# Editing a minibinder against a GyrI-like protein

The starting design is a 75-residue minibinder that rests mainly through its third and fourth helices on the target, a GyrI-like domain-containing protein from Caldilineaceae.

Target: MTTETVQIVMLEPMRVASAWAFGPNPEEMAWQKLVAWAEAHGLLSTGHRIFGFNNPNPSAGSPNYGYEYWLTVDAGVVPDGDIRVIDVPGGRYAVLEADVTGDYGAKIPAAWQRLDSWVATSTHRHGAHQWLEEHTLDGVPFAFYYPITE

Starting binder: MSFSSSSSSSSSEELLEEVKELAREYADVQPGREEQLDMFYEEYLSGEIDVSEEEFQEILRKFADYLEEFLAAKQ

Predicted starting complex, target first:
């Protein structure tokens, strides 16, 4: 069940495999890199979380932008190929779950706008850490993480 | 003072180093950006990222702007 209620969440520090791509379809390109690496390491199973974010954001007049996926991994996992393995500190987030299936192009921006408006009218302040979209194991975004301090 | 046009349109290697300095400043919040920029440059040089040098520099400026937004939030 999707909720329209914003929740305050503290993400714990995570070790992640990071797959990144730049181009006209960077989400698909980065996803393919992540899946290929995860299959090679036997990590396409439950118990792992997937996050995604633009890096850099798309801009008007350019067909090219970046997208990055993080897949949570166990402490012993080491880098391989063009997949980096990094420790990220986590942080405090305002989180909105939303059902964006059926129209990603309209529903994802709408979810972020609702979350941005909620934070703007709250006592929370924008944090310096990376905003995130959490994805199912099938790569479907379902939760949106706005970084906050406090 | 910087030179007028050459400073404002720094060479690709010079601009890359400027962005990497921002990435190093941000690394205590999120590591890995500097390595990613090095990989991006290697892909540009190899032709895997097929863009003009002018477009490559524009992309580097977008990375810098993005990092500066994150760094400003640390204040």
């Amino acid at each position: 069940m999707t909720t329209e209620t914003v929740q305050i969440v503290m993400l714990e520090p995570m070790r992640v495999a990071s797959a990144w791509a730049f181009g006209p379809n960077p989400e698909e390109m980065a996803w393919q890199k992540l899946v290929a690496w995860a299959e090679a390491h036997g990590l396409l199973s439950t118990g792992h979380r997937i996050f995604g974010f633009n890096n850099p954001n798309p801009s008007a007049g350019s067909p090219n932008y970046g997208y990055e996926y993080w897949l949570t991994v166990d402490a012993g996992v080491v880098p391989d190929g063009d997949i980096r393995v990094i420790d990220v500190p986590g942080g405090r987030y305002a989180v909105l779950e939303a059902d964006v299936t059926g129209d990603y192009g309209a529903k994802i921006p709408a979810a972020w706008q609702r979350l941005d408006s909620w934070v703007a009218t709250s006592t929370h302040r924008h944090g310096a850490h990376q905003w995130l979209e959490e994805h199912t194991l099938d790569g479907v975004p379902f939760a949106f993480y706005y970084p906050i301090t406090e | 003072m910087s030179f007028s046009s050459s400073s404002s349109s720094s060479s690709s290697e010079e601009l890359l180093e400027e962005v990497k300095e921002l990435a190093r400043e941000y690394a205590d919040v999120q590591p890995g950006r500097e390595e990613q920029l090095d990989m991006f440059y290697e892909e540009y040089l190899s032709g895997e990222i097929d863009v003009s040098e002018e477009e490559f520099q524009e992309i580097l400026r977008k990375f810098a702007d993005y990092l500066e937004e994150f760094l400003a939030a640390k204040q």

Helix 3 lays Phe40 against the target's Trp20 and Phe22, while its Arg33 reaches the target's Glu68 and Gln130. Helix 4 runs past target Asn55 and Pro56 to the target loop around Ala128. Every structure and outcome here is computed, not measured.

## Round 1: glutamine in place of Arg33

Q: What happens when this helix 3 arginine becomes neutral glutamine?

A: The design ranks worse. Glutamine hydrogen-bonds to target Asn55 and Glu68, but gives up arginine's salt bridge to the latter and its bond to target Gln130. Reach or charge probably matters.

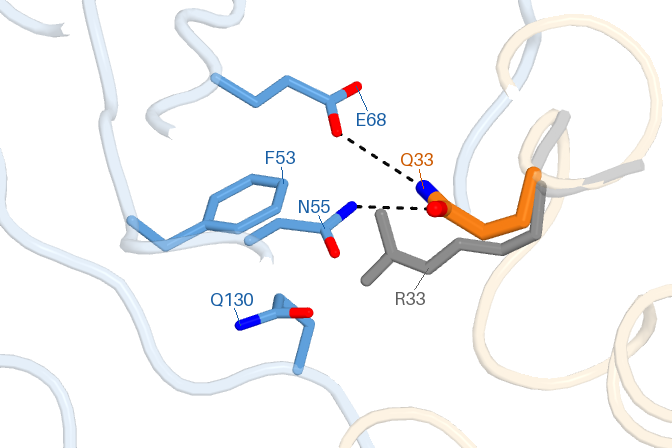
Glutamine (orange) in place of Arg33 (gray), with target Asn55, Glu68 and Gln130 (blue). The close-ups each come from a single predicted structure, whose polar contacts are dashed; the discussion ignores those that don't recur across predictions.

## Round 2: aspartate in place of Glu55

Q: How does a shorter acid fare on helix 4?

A: It ranks worse. Glutamate only grazes target Ser62 and Asn64, and aspartate keeps no lasting contact, perhaps because it falls short of their loop.

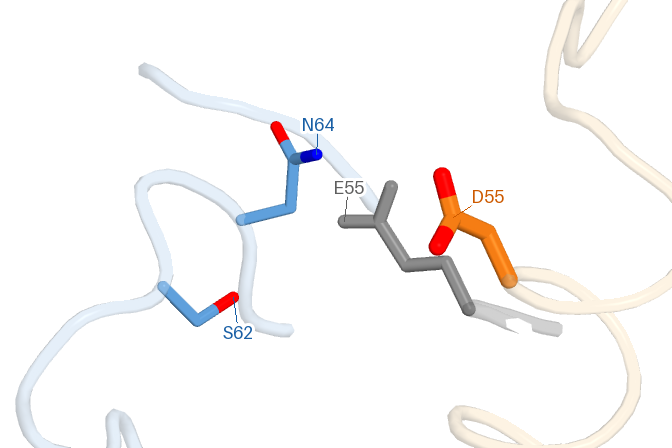
Aspartate in place of Glu55, with target Ser62 and Asn64.

## Round 3: arginine in place of Met39, valine in place of Phe70

Q: What comes of adding charge to helix 3 while trimming helix 4?

A: The pair ranks better and becomes the incumbent, the design that subsequent edits build on. Methionine lay against target Asp82 and Arg84. Arginine meets target Trp20 and bonds to the backbone of target Asp82, despite the like charge of target Arg84 nearby.

Valine keeps only Ala128 from the target stretch, Ala128 to Trp131, that phenylalanine covered. Meanwhile binder Gln30 bonds to that alanine's backbone, and binder Arg33 trades its salt bridge for a bond to target Asn55. Neither edit can be credited alone.

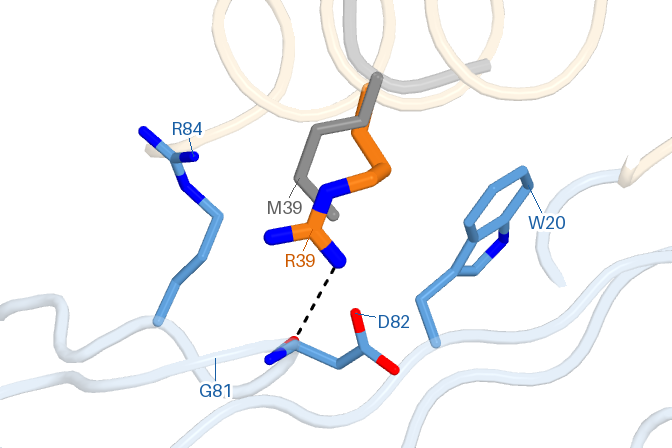
Arginine in place of Met39, with target Trp20, Asp82 and Arg84.

## Round 4: tyrosine in place of Glu55

Q: Does an aromatic ring suit this helix 4 position?

A: No, it ranks far worse. The incumbent's glutamate now hydrogen-bonds to target Ser62 and Asn64, whereas tyrosine holds only the serine. Binder Gln30 also loses its backbone bond, suggesting a wider disturbance.

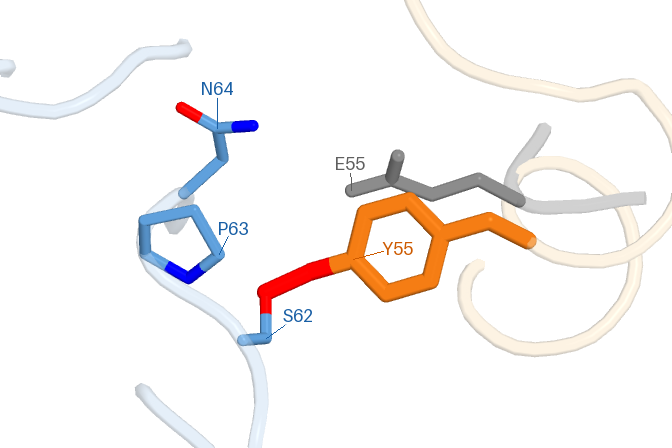
Tyrosine in place of Glu55, with target Ser62, Pro63 and Asn64.

## Round 5: isoleucine in place of Phe63

Q: What if a branched hydrophobic side chain replaces this helix 4 ring?

A: Isoleucine ranks far worse, and the binder cannot be placed reliably. Phenylalanine's flat face may fit against target Asn55 and Pro56 in a way isoleucine cannot copy.

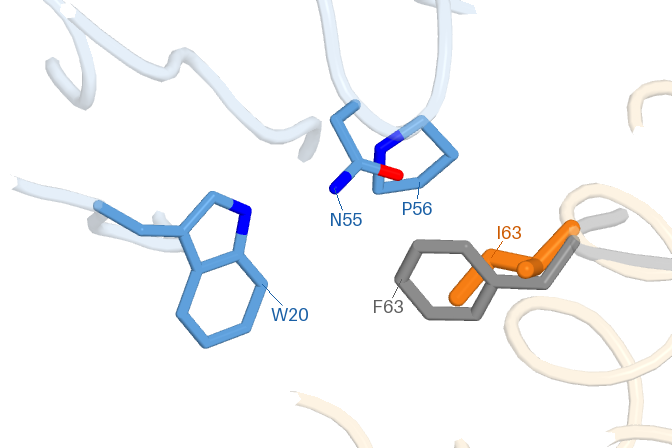
Isoleucine in place of Phe63, with target Trp20, Asn55 and Pro56.

## Round 6: phenylalanine in place of Val29, serine in place of Ala73

Q: How do bulk on helix 2 and a hydroxyl on helix 4 combine?

A: Together they rank far worse, leaving the pose uncertain. The valine touched target Ala128 and the alanine target His126. That loop may prefer small nonpolar neighbours, though either edit could be responsible.

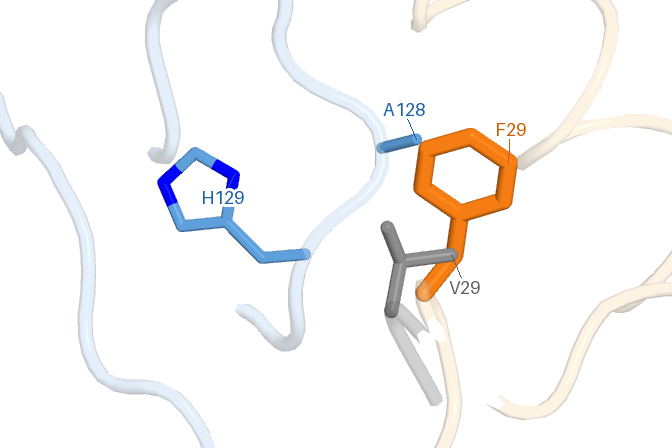
Phenylalanine in place of Val29, overlaid on the earlier pose, with target Ala128 and His129.

## Round 7: methionine in place of Arg33

Q: Can another long, flexible side chain serve here?

A: Methionine ranks far worse, with no dependable pose. It cannot donate arginine's hydrogen bonds to target Asn55 and Gln130, so length alone seems insufficient.

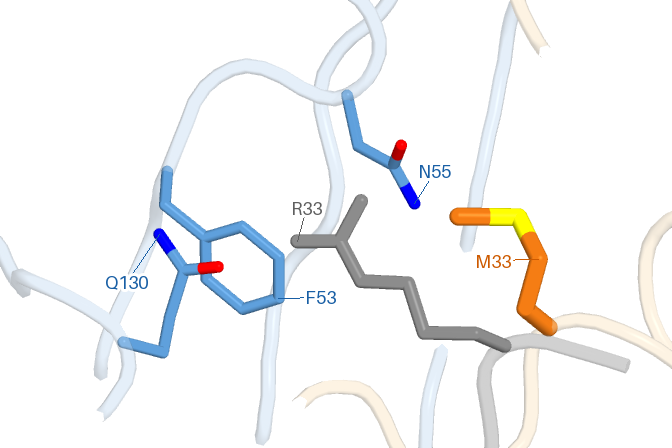
Methionine in place of Arg33, with target Phe53, Asn55 and Gln130.

## Round 8: valine in place of Ile59

Q: What does removing one carbon from this helix 4 residue do?

A: Valine ranks better and is carried forward. Like isoleucine it rests on target Phe22, and binder Lys62 now touches target Pro56. The smaller side chain may let the helix settle closer.

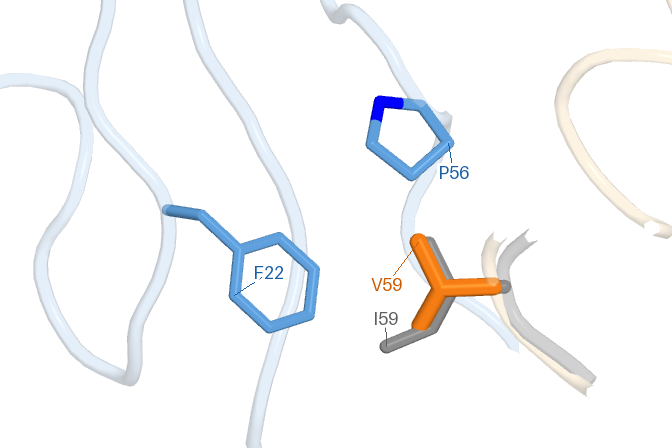
Valine in place of Ile59, with target Phe22 and Pro56.

## Round 9: glutamine in place of Arg33

Q: How does glutamine fare in the present incumbent?

A: It ranks far worse. The bond to target Asn55 survives, but that to target Gln130 goes, as in round 1. Binder Pro31 also leaves target Val88 and Pro89, so arginine may help position the neighbouring binder loop.

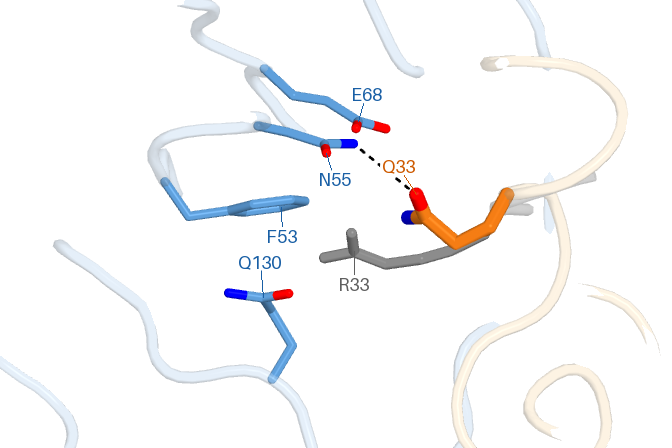
Glutamine in place of Arg33, with target Asn55, Glu68 and Gln130.

## Round 10: valine in place of Gln30, leucine in place of Glu55

Q: What if a loop residue and a helix 4 residue both turn hydrophobic?

A: The result ranks far worse and lacks a trustworthy pose. Neither side chain can supply the former hydrogen bonds, glutamine's to the target's Ala128 backbone or glutamate's to target Ser62 and Asn64. Either loss could matter.

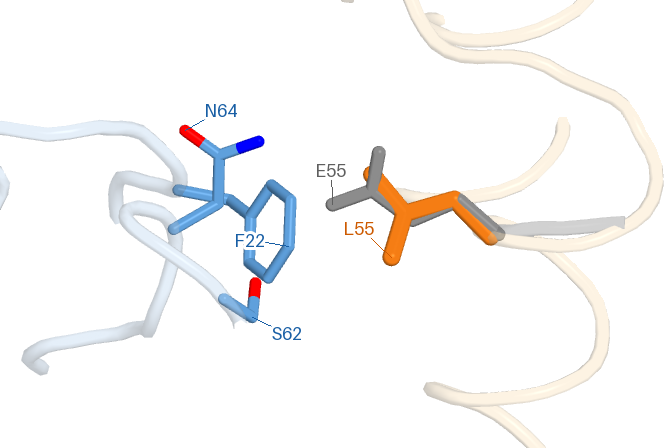
Leucine in place of Glu55, overlaid on the earlier pose, with target Phe22, Ser62 and Asn64.

## Round 11: methionine in place of both Arg33 and Arg39

Q: How does helix 3 respond to losing these charges?

A: This variant ranks far worse, its placement unresolved. Methionines cannot reproduce the bonds to target Asn55, Gln130 and the Asp82 backbone. Given round 7, the edit at binder position 33 could suffice to explain this.

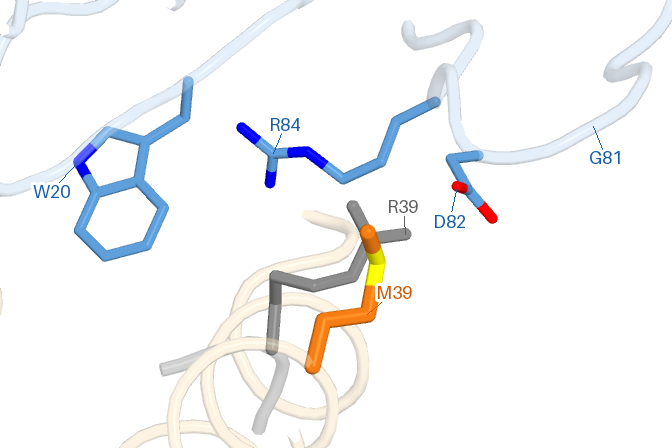
Methionine in place of Arg39, with target Trp20, Asp82 and Arg84.

## Round 12: threonine in place of Arg33

Q: What about a small polar side chain?

A: Threonine ranks far worse, again without a reliable pose. Its hydroxyl can hydrogen-bond, but probably cannot span the distance to target Asn55 and Gln130.

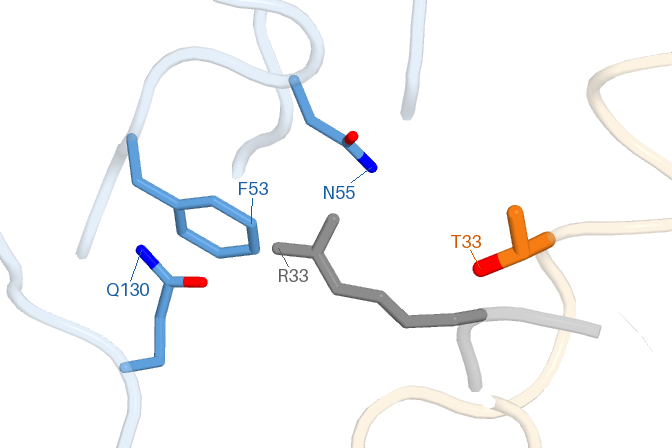
Threonine in place of Arg33, with target Phe53, Asn55 and Gln130.

## Round 13: valine in place of Gly32, tyrosine in place of Gln36

Q: What follows from adding bulk around the start of helix 3?

A: The design ranks far worse. Tyrosine keeps glutamine's contact with target Trp20 and adds target Glu68, while valine loses glycine's faint touch on target Ile86. Binder Gln30 and Pro31 lose contacts, suggesting that one or both edits displace their loop.

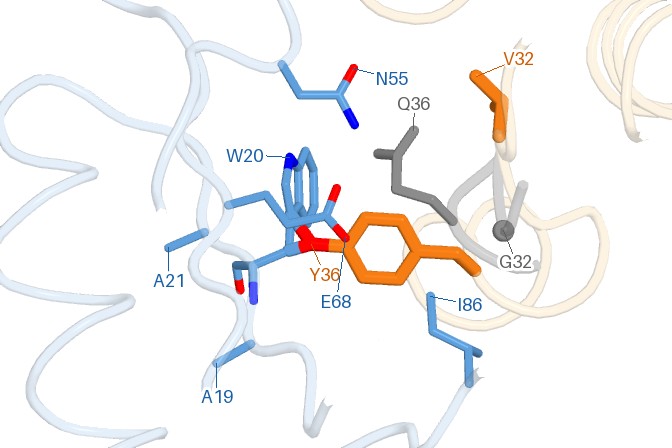
Valine in place of Gly32 and tyrosine in place of Gln36, with target Trp20, Glu68 and Ile86.

## Round 14: arginine in place of Leu71

Q: How does a charge late in helix 4 fare?

A: It ranks better and joins the incumbent. Neither residue steadily touches the target. Binder Ala73 takes over from binder Val70 against target Ala128, and binder Arg39 loses its packing and backbone bond with target Asp82. These contacts do not explain the gain.

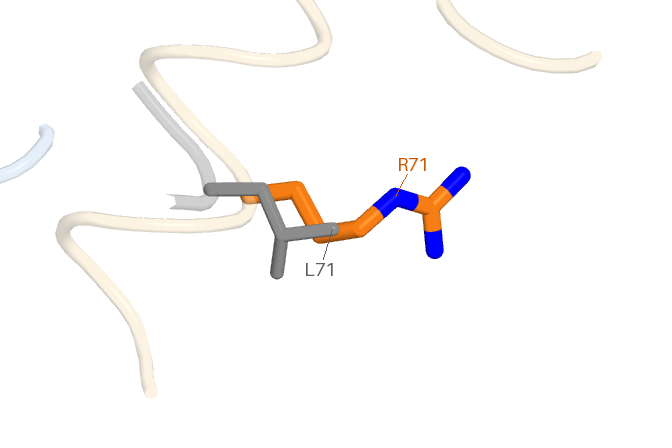
Arginine in place of Leu71, with no target residue near enough to draw.

## Round 15: methionine in place of Ile49, histidine in place of Tyr66

Q: What do a flexible loop side chain and a smaller helix 4 ring bring?

A: They rank far worse, and the binder sits differently. Methionine retains target Trp20 but loses target Phe22, and histidine meets target Asn57 where tyrosine met target Trp131. Lost aromatic packing at either site may be responsible.

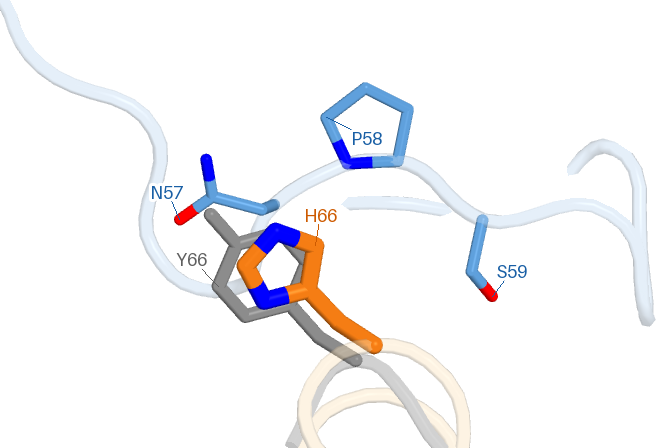
Histidine in place of Tyr66, the old binder overlaid on the new pose, with target Asn57, Pro58 and Ser59.

## Round 16: aspartate in place of Lys62, glycine in place of Ala73

Q: What if helix 4 reverses a charge and sheds a methyl group?

A: The pair ranks far worse. Aspartate merely brushes target Ser59, to which lysine hydrogen-bonded, and glycine loses alanine's contact with target Ala128. Both newcomers also favor helices less, which may contribute.

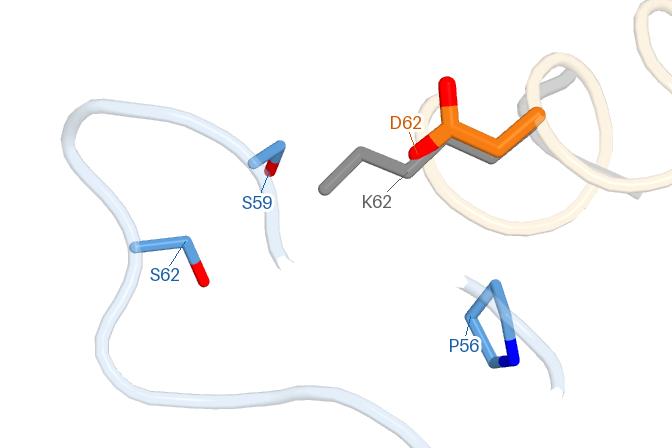
Aspartate in place of Lys62, with target Pro56, Ser59 and Ser62.

## Round 17: glutamine in place of Tyr66, aspartate in place of binder Glu68

Q: How do an amide and a shorter acid suit helix 4?

A: They rank far worse, and the pose shifts. Glutamine exchanges tyrosine's packing on target Trp131 for bonds to target Asn57, while binder Val29 and Gln30 lose their contacts with target Ala128. Neither acid makes lasting contact, which points tentatively to the missing ring.

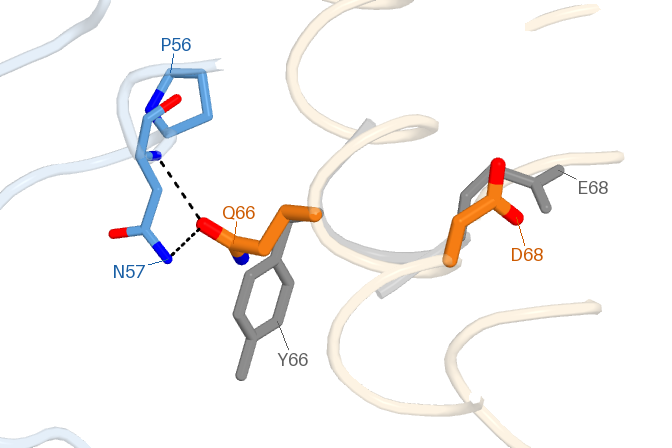
Glutamine in place of Tyr66 and aspartate in place of binder Glu68, the old binder overlaid on the new pose, with target Pro56 and Asn57.

## The resulting design

The best design is the incumbent from round 14, which ranks far better than the start and has a confidently predicted interface. It carries Arg39, Val59, Val70 and Arg71.

Final binder: MSFSSSSSSSSSEELLEEVKELAREYADVQPGREEQLDRFYEEYLSGEIDVSEEEFQEVLRKFADYLEEVRAAKQ

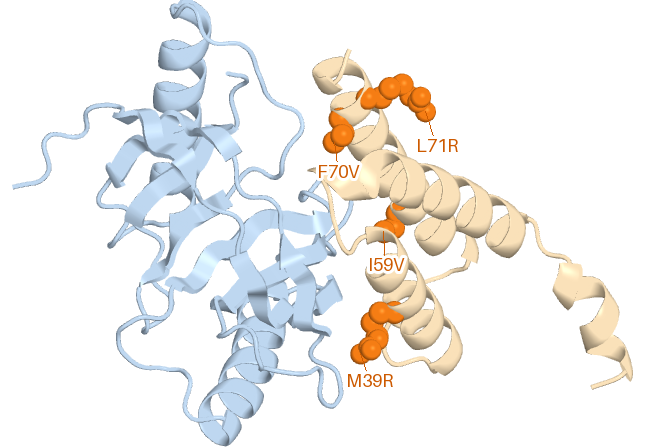
The final complex, with the target pale blue, the binder pale orange and the changed side chains as orange spheres.

## What this target wants

The predictions favor hydrophobic cover for the target's Trp20 and Phe22, supplied by binder Phe40, Ile49 and a compact Val59. They also favor rings on helix 4: Phe63 against target Asn55 and Pro56, and probably Tyr66 against target Trp131.

Among polar binder residues, the clearest preferences are Arg33, a long donor reaching target Asn55 and Gln130, and Glu55, an acid reaching target Asn64. Support for binder Gln30, Lys62 and Arg39, the last ending in a salt bridge with target Asp82, comes only from paired edits.

The predictions argue against shortening these polar side chains or making them hydrophobic, and, less certainly, against extra bulk at binder positions 29, 32 and 36. A new local contact is unlikely to pay if the binder's Gln30 loses its hold on the target's Ala128 loop.